Mutating a nanobody against an archaeal DUF371 protein

The target is a DUF371 domain-containing protein from Archaea, or possibly one domain of it: MKNNSLYEVIFAHGHKNILASHKTTIEFTKDLELSKKGDCIVAVASSKSLIELNDEFKKRLKKNNSKLAIIIEIEGLTEKIIANGTPKLLLSNTREIVIRKSDYIDDRTLAIKADKAACDLSANLRKKLKDPKKIVKITLWIN

The starting nanobody, numbered sequentially along its chain: QVQLQESGGGLVQPGGSLRLSCAASGTIRNTLMLGWYRQAPGKERELVASITLRDSAWYAESVEGRFTISRDNVKNTLYLQMNSLKPEDTAMYYCRDYERGSWGQGTQVTVSS

The two are predicted to dock like this:
């Protein structure tokens, strides 16, 4: 049986300084430290960066009009974000993953035209993200 | 599923050291994140340390600088080196594989004068 590489899993932590107030992006980072200036960051100590994503997953994401679901789960609460991939993605950054409502692309960009940014996560989920002892599970799913 | 078995707990005086081991029944070479938890009497289980596939470690503030998490992918074993132990470190210690959702059975650490 061929395993279909349609999804990726990333584990990360909450952090006491997570605000999740940014209006246009969501970010996950490998960094352990976070100041309150990082208002797009919703998870730290990420187990993967963009460059570490599976090659087949990257190929599927880079197809025209690809659709990506990003599922963020912490302590039984979930949030689903829908966004697009594009052939223009670089997927090469070694520390950060950014999901954007806009169509701007840099080497941190996982997806564009997202339907939610950090500020759009539910209040209960954002509250749980403030606990650094809580593990955040992030599932990336390509349709 | 991977089965996990903790060992290395015991009774120790304050300031002492213990090394906990967590043996896995299968490979952990590709496990994205492993962690150590502890549960003191009357308290909820809490995360103490985690380690990623690339050996990046996270520590709870209460143990930072005293505990060291490490993994040996050849021996399929996760470790927790605990130095400068304090009475508040007394707890049952558990390891966890986040990708496969496994818990170990636990090993008791007791720090008392």
């Amino acid at each position: 049986m061929k395993n279909n590489s349609l999804y990726e899993v990333i584990f990360a932590h909450g952090h006491k300084n997570i605000l999740a107030s940014h209006k246009t992006t969501i970010e996950f980072t490998k960094d352990l430290e976070l100041s309150k200036k990082g208002d797009c960051i919703v998870a730290v100590a990420s187990s993967k960066s963009l460059i570490e994503l599976n090659d087949e997953f990257k190929k599927r994401l880079k197809k025209n009009n690809s659709k990506l679901a990003i599922i963020i789960e912490i302590e039984g609460l979930t949030e689903k974000i829908i966004a697009n991939g594009t052939p223009k993605l670089l997927l090469s950054n070694t520390r950060e993953i950014v999901i954007r409502k806009s169509d701007y692309i840099d080497d941190r960009t996982l997806a564009i035209k997202a339907d939610k940014a950090a500020c759009d996560l539910s209040a209960n989920l954002r509250k749980k993200l403030k606990d650094p002892k809580k593990i955040v599970k992030i599932t990336l799913w390509i349709n | 599923q991977v089965q996990l078995q903790e060992s290395g707990g015991g009774l120790v005086q304050p300031g002492g050291s213990l090394r906990l081991s967590c043996a896995a029944s299968g490979t952990i070479r590709n496990t994205l994140m492993l962690g150590w938890y502890r549960q003191a009497p009357g308290k909820e289980r809490e995360l103490v340390a985690s380690i990623t596939l690339r050996d990046s470690a996270w520590y709870a503030e209460s143990v930072e600088g005293r505990f060291t998490i490490s993994r040996d992918n050849v021996k399929n074993t996760l470790y927790l080196q605990m130095n400068s132990l304090k009475p508040e470190d007394t707890a049952m210690y558990y390891c966890r594989d986040y990708e496969r959702g496994s818990w170990g059975q636990g090993t008791q650490v007791t720090v008392s004068s």

All structures here are computed, and every judgment of binding rests on a prediction rather than a measurement.

The first design is S56E + Y98F. The nanobody's S56, in CDR2, has no lasting contact with the target, while Y98, in CDR3, rests against target F11 and I135. The pair is expected to help, and this becomes the working design. E56 forms a salt bridge with target K30, and F98 keeps both nonpolar contacts without the hydroxyl. The new charge pair is a plausible source of the gain, though the two mutations are not tested apart.

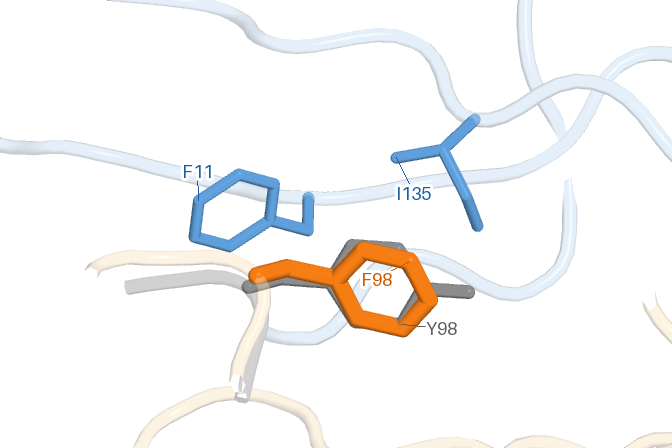
Y98F beside target F11 and I135, with the old side chain in gray, the new one in orange and target residues in blue. In every panel, a dashed line is a polar contact in that particular model; the text follows the consensus of the predictions, so the two can differ.

S50T adds a methyl group to a CDR2 serine that hydrogen bonds to target H13. It is expected to hurt badly, and the model can no longer place the nanobody with confidence. Threonine retains the hydroxyl needed for such a bond, so the contacts do not explain the loss.

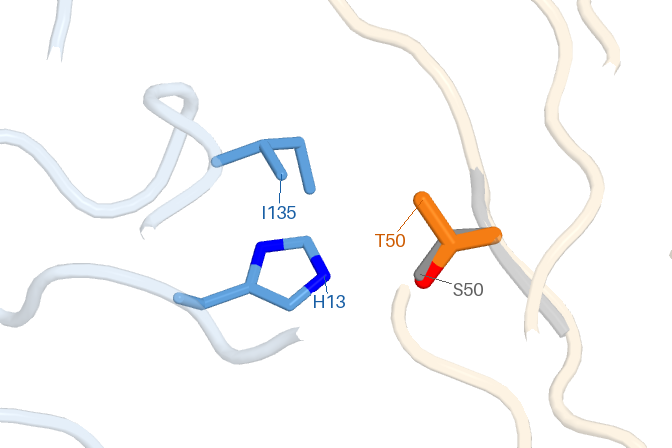
S50T near target H13 and I135, with the variant overlaid on the earlier design's pose.

In CDR1, M33 lies against the ring of target F11, and the next design replaces it through M33W. The prediction is that this hurts greatly, leaving no reliable binding geometry. Methionine is slender and can bend around a neighbor, whereas the broad, rigid indole of tryptophan probably cannot fit the same space.

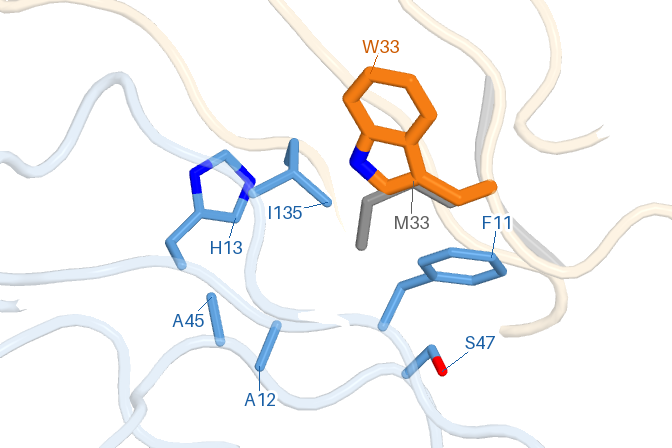
M33W overlaid on the earlier pose, among target residues including F11, H13 and I135.

L32Y + S50H + R54Y puts rings at three nanobody positions. L32, in CDR1, touches target V9, F11 and K48; S50 bonds to target H13; and R54, in CDR2, makes a salt bridge with target E52. Together the mutations are expected to hurt severely. No dependable pose emerges. Tyrosine cannot replace the charge of arginine, and the added bulk may crowd the interface, but the blame cannot be divided.

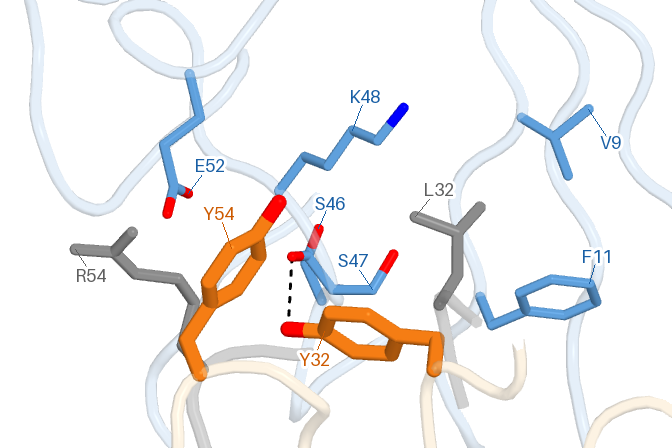
L32Y and R54Y, with target residues including V9, F11, K48 and E52.

Next comes L32F + A57Y + F98V. The nanobody's L32 and F98 both touch target F11, and its A57, in CDR2, just grazes the target's own L32. This combination, too, is expected to hurt a great deal, and its placement is uncertain. Valine may be too short to span target F11 and I135 as phenylalanine does, although either new ring could also be responsible.

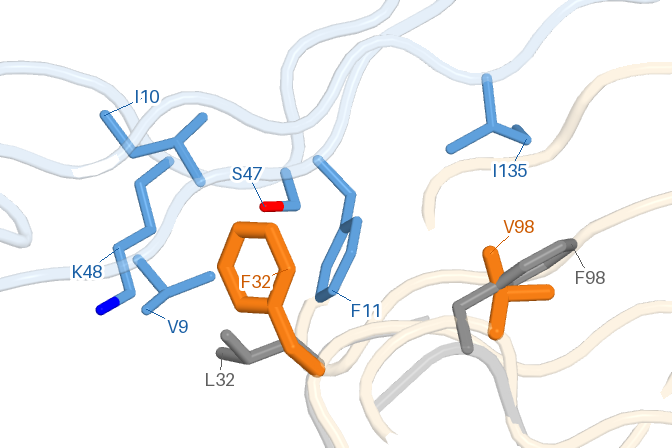
L32F and F98V overlaid on the earlier pose, near target V9, F11, K48 and I135.

T52M + R54K alters two CDR2 residues, the threonine that sits against target S47 and the arginine paired with target E52. A large loss is predicted: the pair should hurt enough that no convincing complex forms in the model. Lysine preserves the positive charge, so charge at position 54 is not sufficient in this combination. The flat, multiply bonding tip of arginine may matter, or methionine may be too long for position 52.

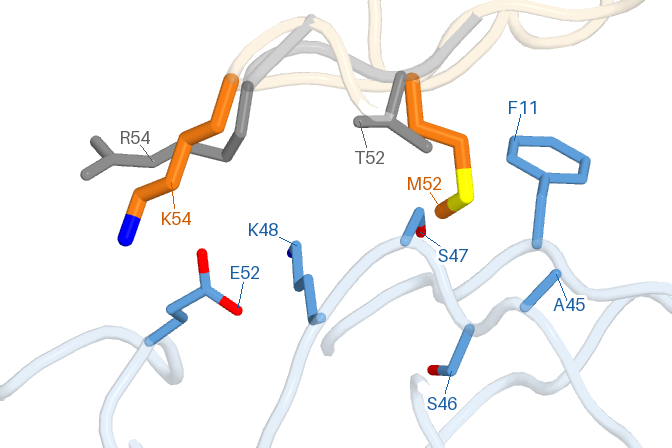
T52M and R54K overlaid on the earlier pose, near target S47, K48 and E52.

In R54M + F98L + E99Y, the nanobody residues replaced are the partner of target E52 and two CDR3 neighbors that contact target F11, with F98 also reaching target I135. The set is expected to hurt substantially. With no trustworthy pose to inspect, the likely causes come from chemistry alone: methionine cannot form the salt bridge, and exchanging both CDR3 side chains reshapes the surface offered to F11.

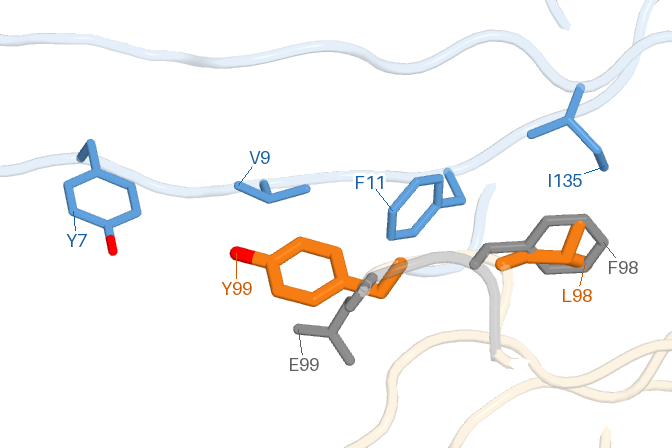
F98L and E99Y overlaid on the earlier pose, near target V9, F11 and I135.

S50K replaces the nanobody's small hydrogen-bonding partner for target H13 with a long, positively charged chain. On its own, this mutation is expected to hurt sharply, and the model finds no settled arrangement. A site where a short hydroxyl side chain already reaches the histidine probably has little room for lysine and no good way to accommodate its charge.

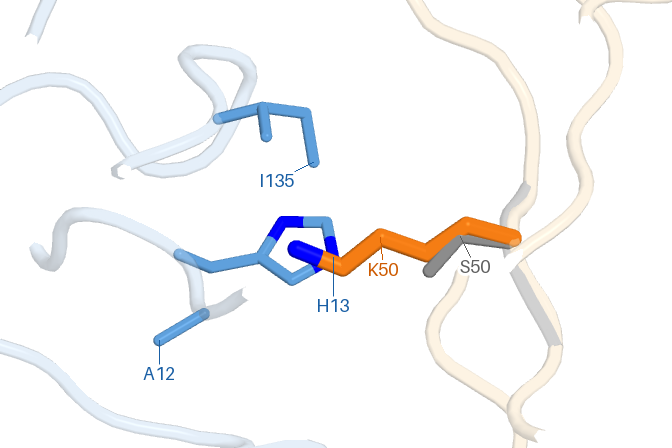
S50K overlaid on the earlier pose, beside target A12, H13 and I135.

L32E places an acid where the nanobody's leucine touches target V9, F11 and K48. It is expected to help, and it joins the working design. E32 gives up V9 but stays against F11 and K48, adding a salt bridge to K48 and a hydrogen bond to target S47. Glutamate seems to suit this mixed surface because its carbon stem keeps some of the packing while its tip pairs with the lysine. A position held by a hydrophobic residue does not necessarily need one.

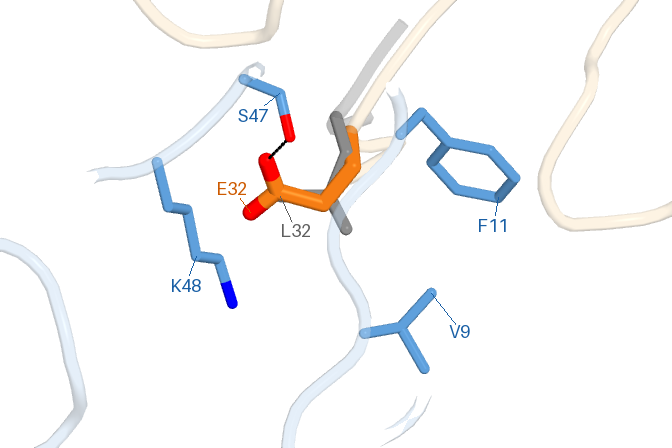
L32E with target V9, F11, S47 and K48.

The following design is S50T + L53R + E99Q. In the nanobody, S50 bonds to target H13, L53 in CDR2 makes no consistent contact, and E99 lies against target F11. The prediction is that these help, so all three are carried forward. T50 keeps the hydrogen bond and also presses against H13, Q99 still meets F11, and R53 has no regular partner; elsewhere, E32 loses its bond to target S47. Closer packing at H13 or the removal of a charge beside F11 could contribute, but no single mutation can be credited. Since S50T alone was predicted to hurt badly in an earlier background, its effect appears to depend on the surrounding sequence.

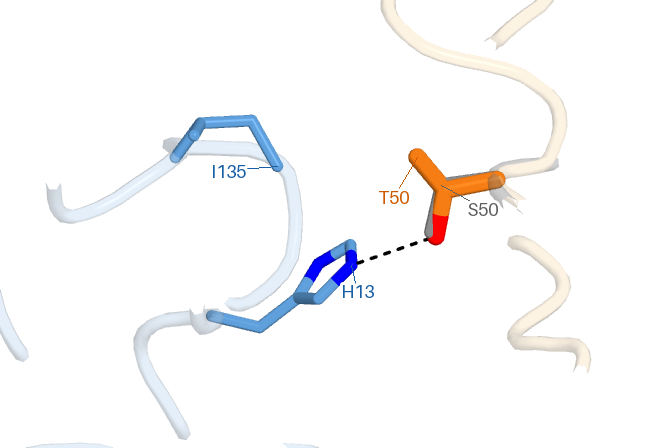
S50T with target H13 and I135.

T52P + R54H + A57I revises CDR2. The nanobody's T52 contacts target S47, and its A57 only brushes target L32. R54 lies along target E52 and forms a salt bridge with it, while also sitting near the like charge of target K30. The mutations are expected to hurt considerably. P52 and I57 keep much the same contacts as their predecessors, but H54 hardly reaches E52. The nanobody's E56 loses its bridge to K30 and moves against target L32, while its D55 takes over K30 at the price of approaching the negative E52. The loss probably reflects this disturbed charge network, perhaps aggravated by proline constraining the loop.

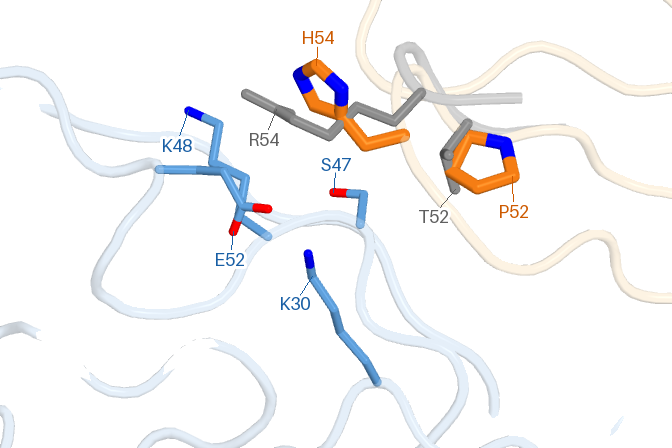
R54H and T52P with target K30, S47, K48 and E52.

E56F + A57Y sets aromatic rings in place of the nanobody glutamate that pairs with target K30 and the alanine that skims target L32. This is expected to hurt, though more moderately. F56 makes only glancing contact with K30, and Y57 engages L32 no better than alanine does. The design apparently trades a salt bridge for bulk that finds little to rest on, which supports the value of an acid at position 56.

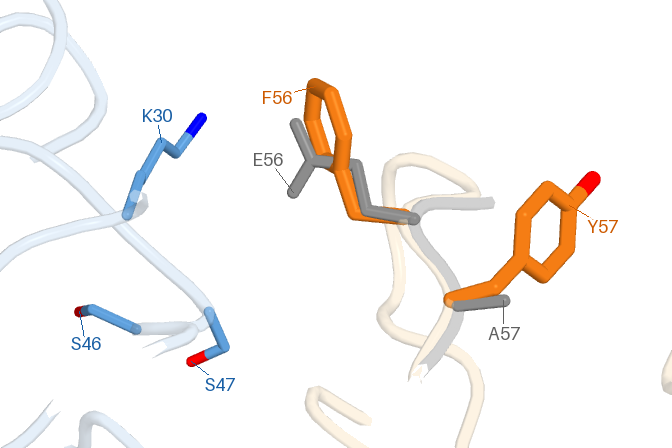
E56F and A57Y with target K30, S46 and S47.

E32H + W58N + F98L changes one residue in each CDR. E32 touches target F11 and pairs with K48, W58 covers target H13, P132 and K133, and F98 meets target F11 and I135. Predicted to hurt heavily, the design has no well-defined position on the target. It removes an acid and two large aromatic surfaces at once, and any of these losses could account for the result.

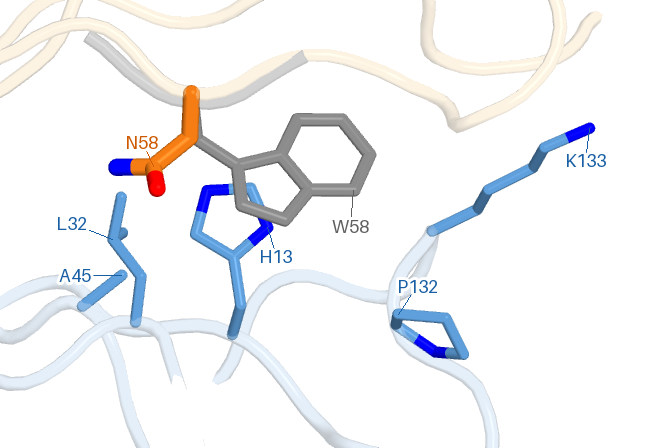
W58N overlaid on the earlier pose, near target H13, L32, P132 and K133.

With R54E + W58L, the nanobody's charge facing target E52 is reversed, and the tryptophan spanning target H13, P132 and K133 becomes a leucine. The two are expected to hurt markedly, and the resulting pose is unreliable. E54 would presumably repel its former partner, even with target K30 nearby, and leucine offers much less surface than an indole. Their separate effects remain unknown.

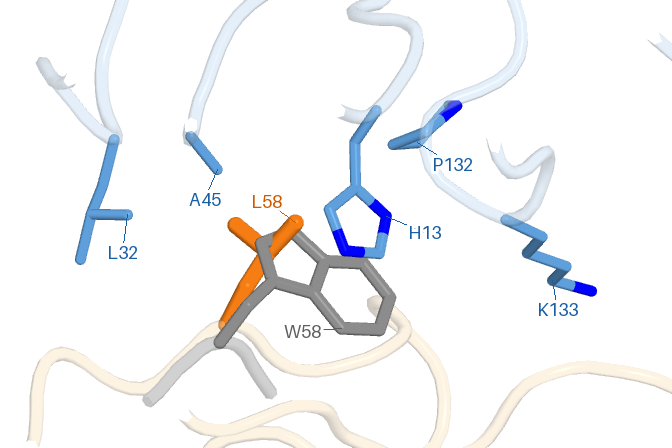
W58L among target H13, L32, A45, P132 and K133.

E32N substitutes a shorter, neutral amide for the nanobody glutamate that lies against target F11 and bridges to K48. This single mutation is expected to hurt a lot. N32 holds no persistent contact with the target, and the nanobody's Q99 also loses touch with F11. Polarity alone seems inadequate here: asparagine has neither the charge of glutamate nor the nonpolar surface of the original leucine.

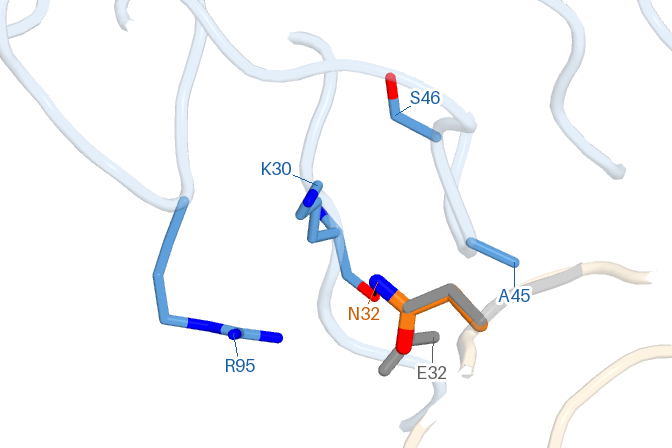
E32N with the old binder overlaid on the new pose, near target K30, A45, S46 and R95.

E32Y puts a large aromatic side chain at the same CDR1 position beside target F11 and K48. The model expects it to hurt greatly and cannot locate the nanobody with any assurance. Tyrosine forfeits the salt bridge, but leucine is tolerated without one, so the size and rigidity of the ring are probably part of the problem.

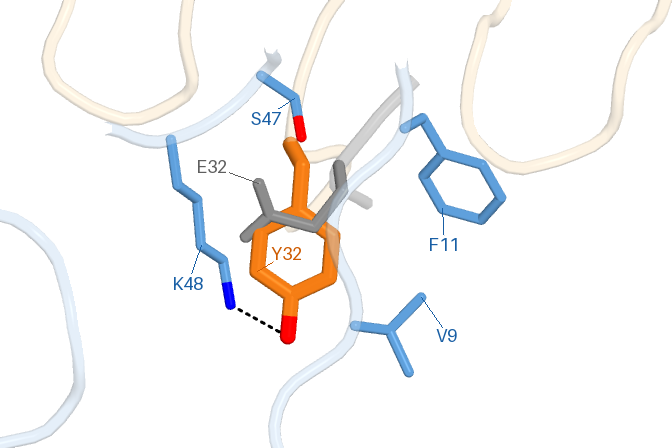
E32Y with target V9, F11, S47 and K48.

The best design overall is therefore the one completed by S50T + L53R + E99Q, which also carries L32E, S56E and Y98F. It has a confidently modelled interface and is predicted to bind far better than the starting nanobody.

Its sequence is: QVQLQESGGGLVQPGGSLRLSCAASGTIRNTEMLGWYRQAPGKERELVATITRRDEAWYAESVEGRFTISRDNVKNTLYLQMNSLKPEDTAMYYCRDFQRGSWGQGTQVTVSS

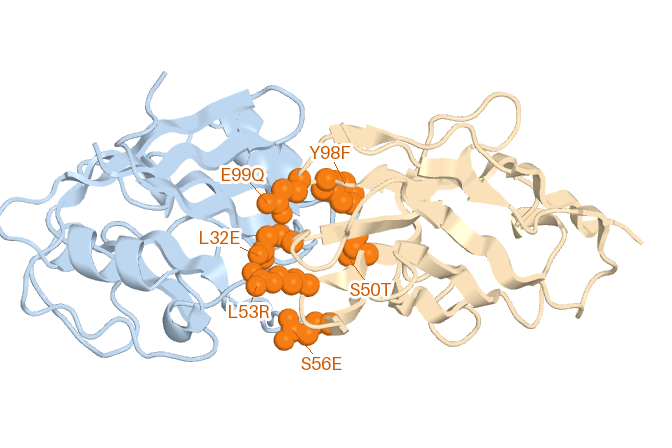
The final complex, with the target in pale blue, the nanobody in pale orange and side chains that differ from the start as orange spheres.

For this target, the predictions favor close packing around its F11 and I135, supported by matched charges. On the nanobody, that means a flexible methionine at 33, phenylalanine at 98 and glutamine at 99 against F11, with F98 and framework L47 meeting I135. Target H13 is served by a small hydroxyl side chain at 50, threonine in the final context, and by the broad ring of W58, which extends to target P132 and K133. The nanobody's T52 rests against target S47. The favored charges are glutamate at 32 for target K48, glutamate at 56 for target K30 and arginine at 54 for target E52. Framework E46 also pairs with target K133, although neither it nor L47 is varied.

The predictions argue against tryptophan at 33, lysine at 50, and a ring or a short amide at 32. They also disfavor replacing R54 or E56 and shrinking W58 or F98, though that evidence comes only from combined mutations. Added bulk at 57 shows no predicted benefit.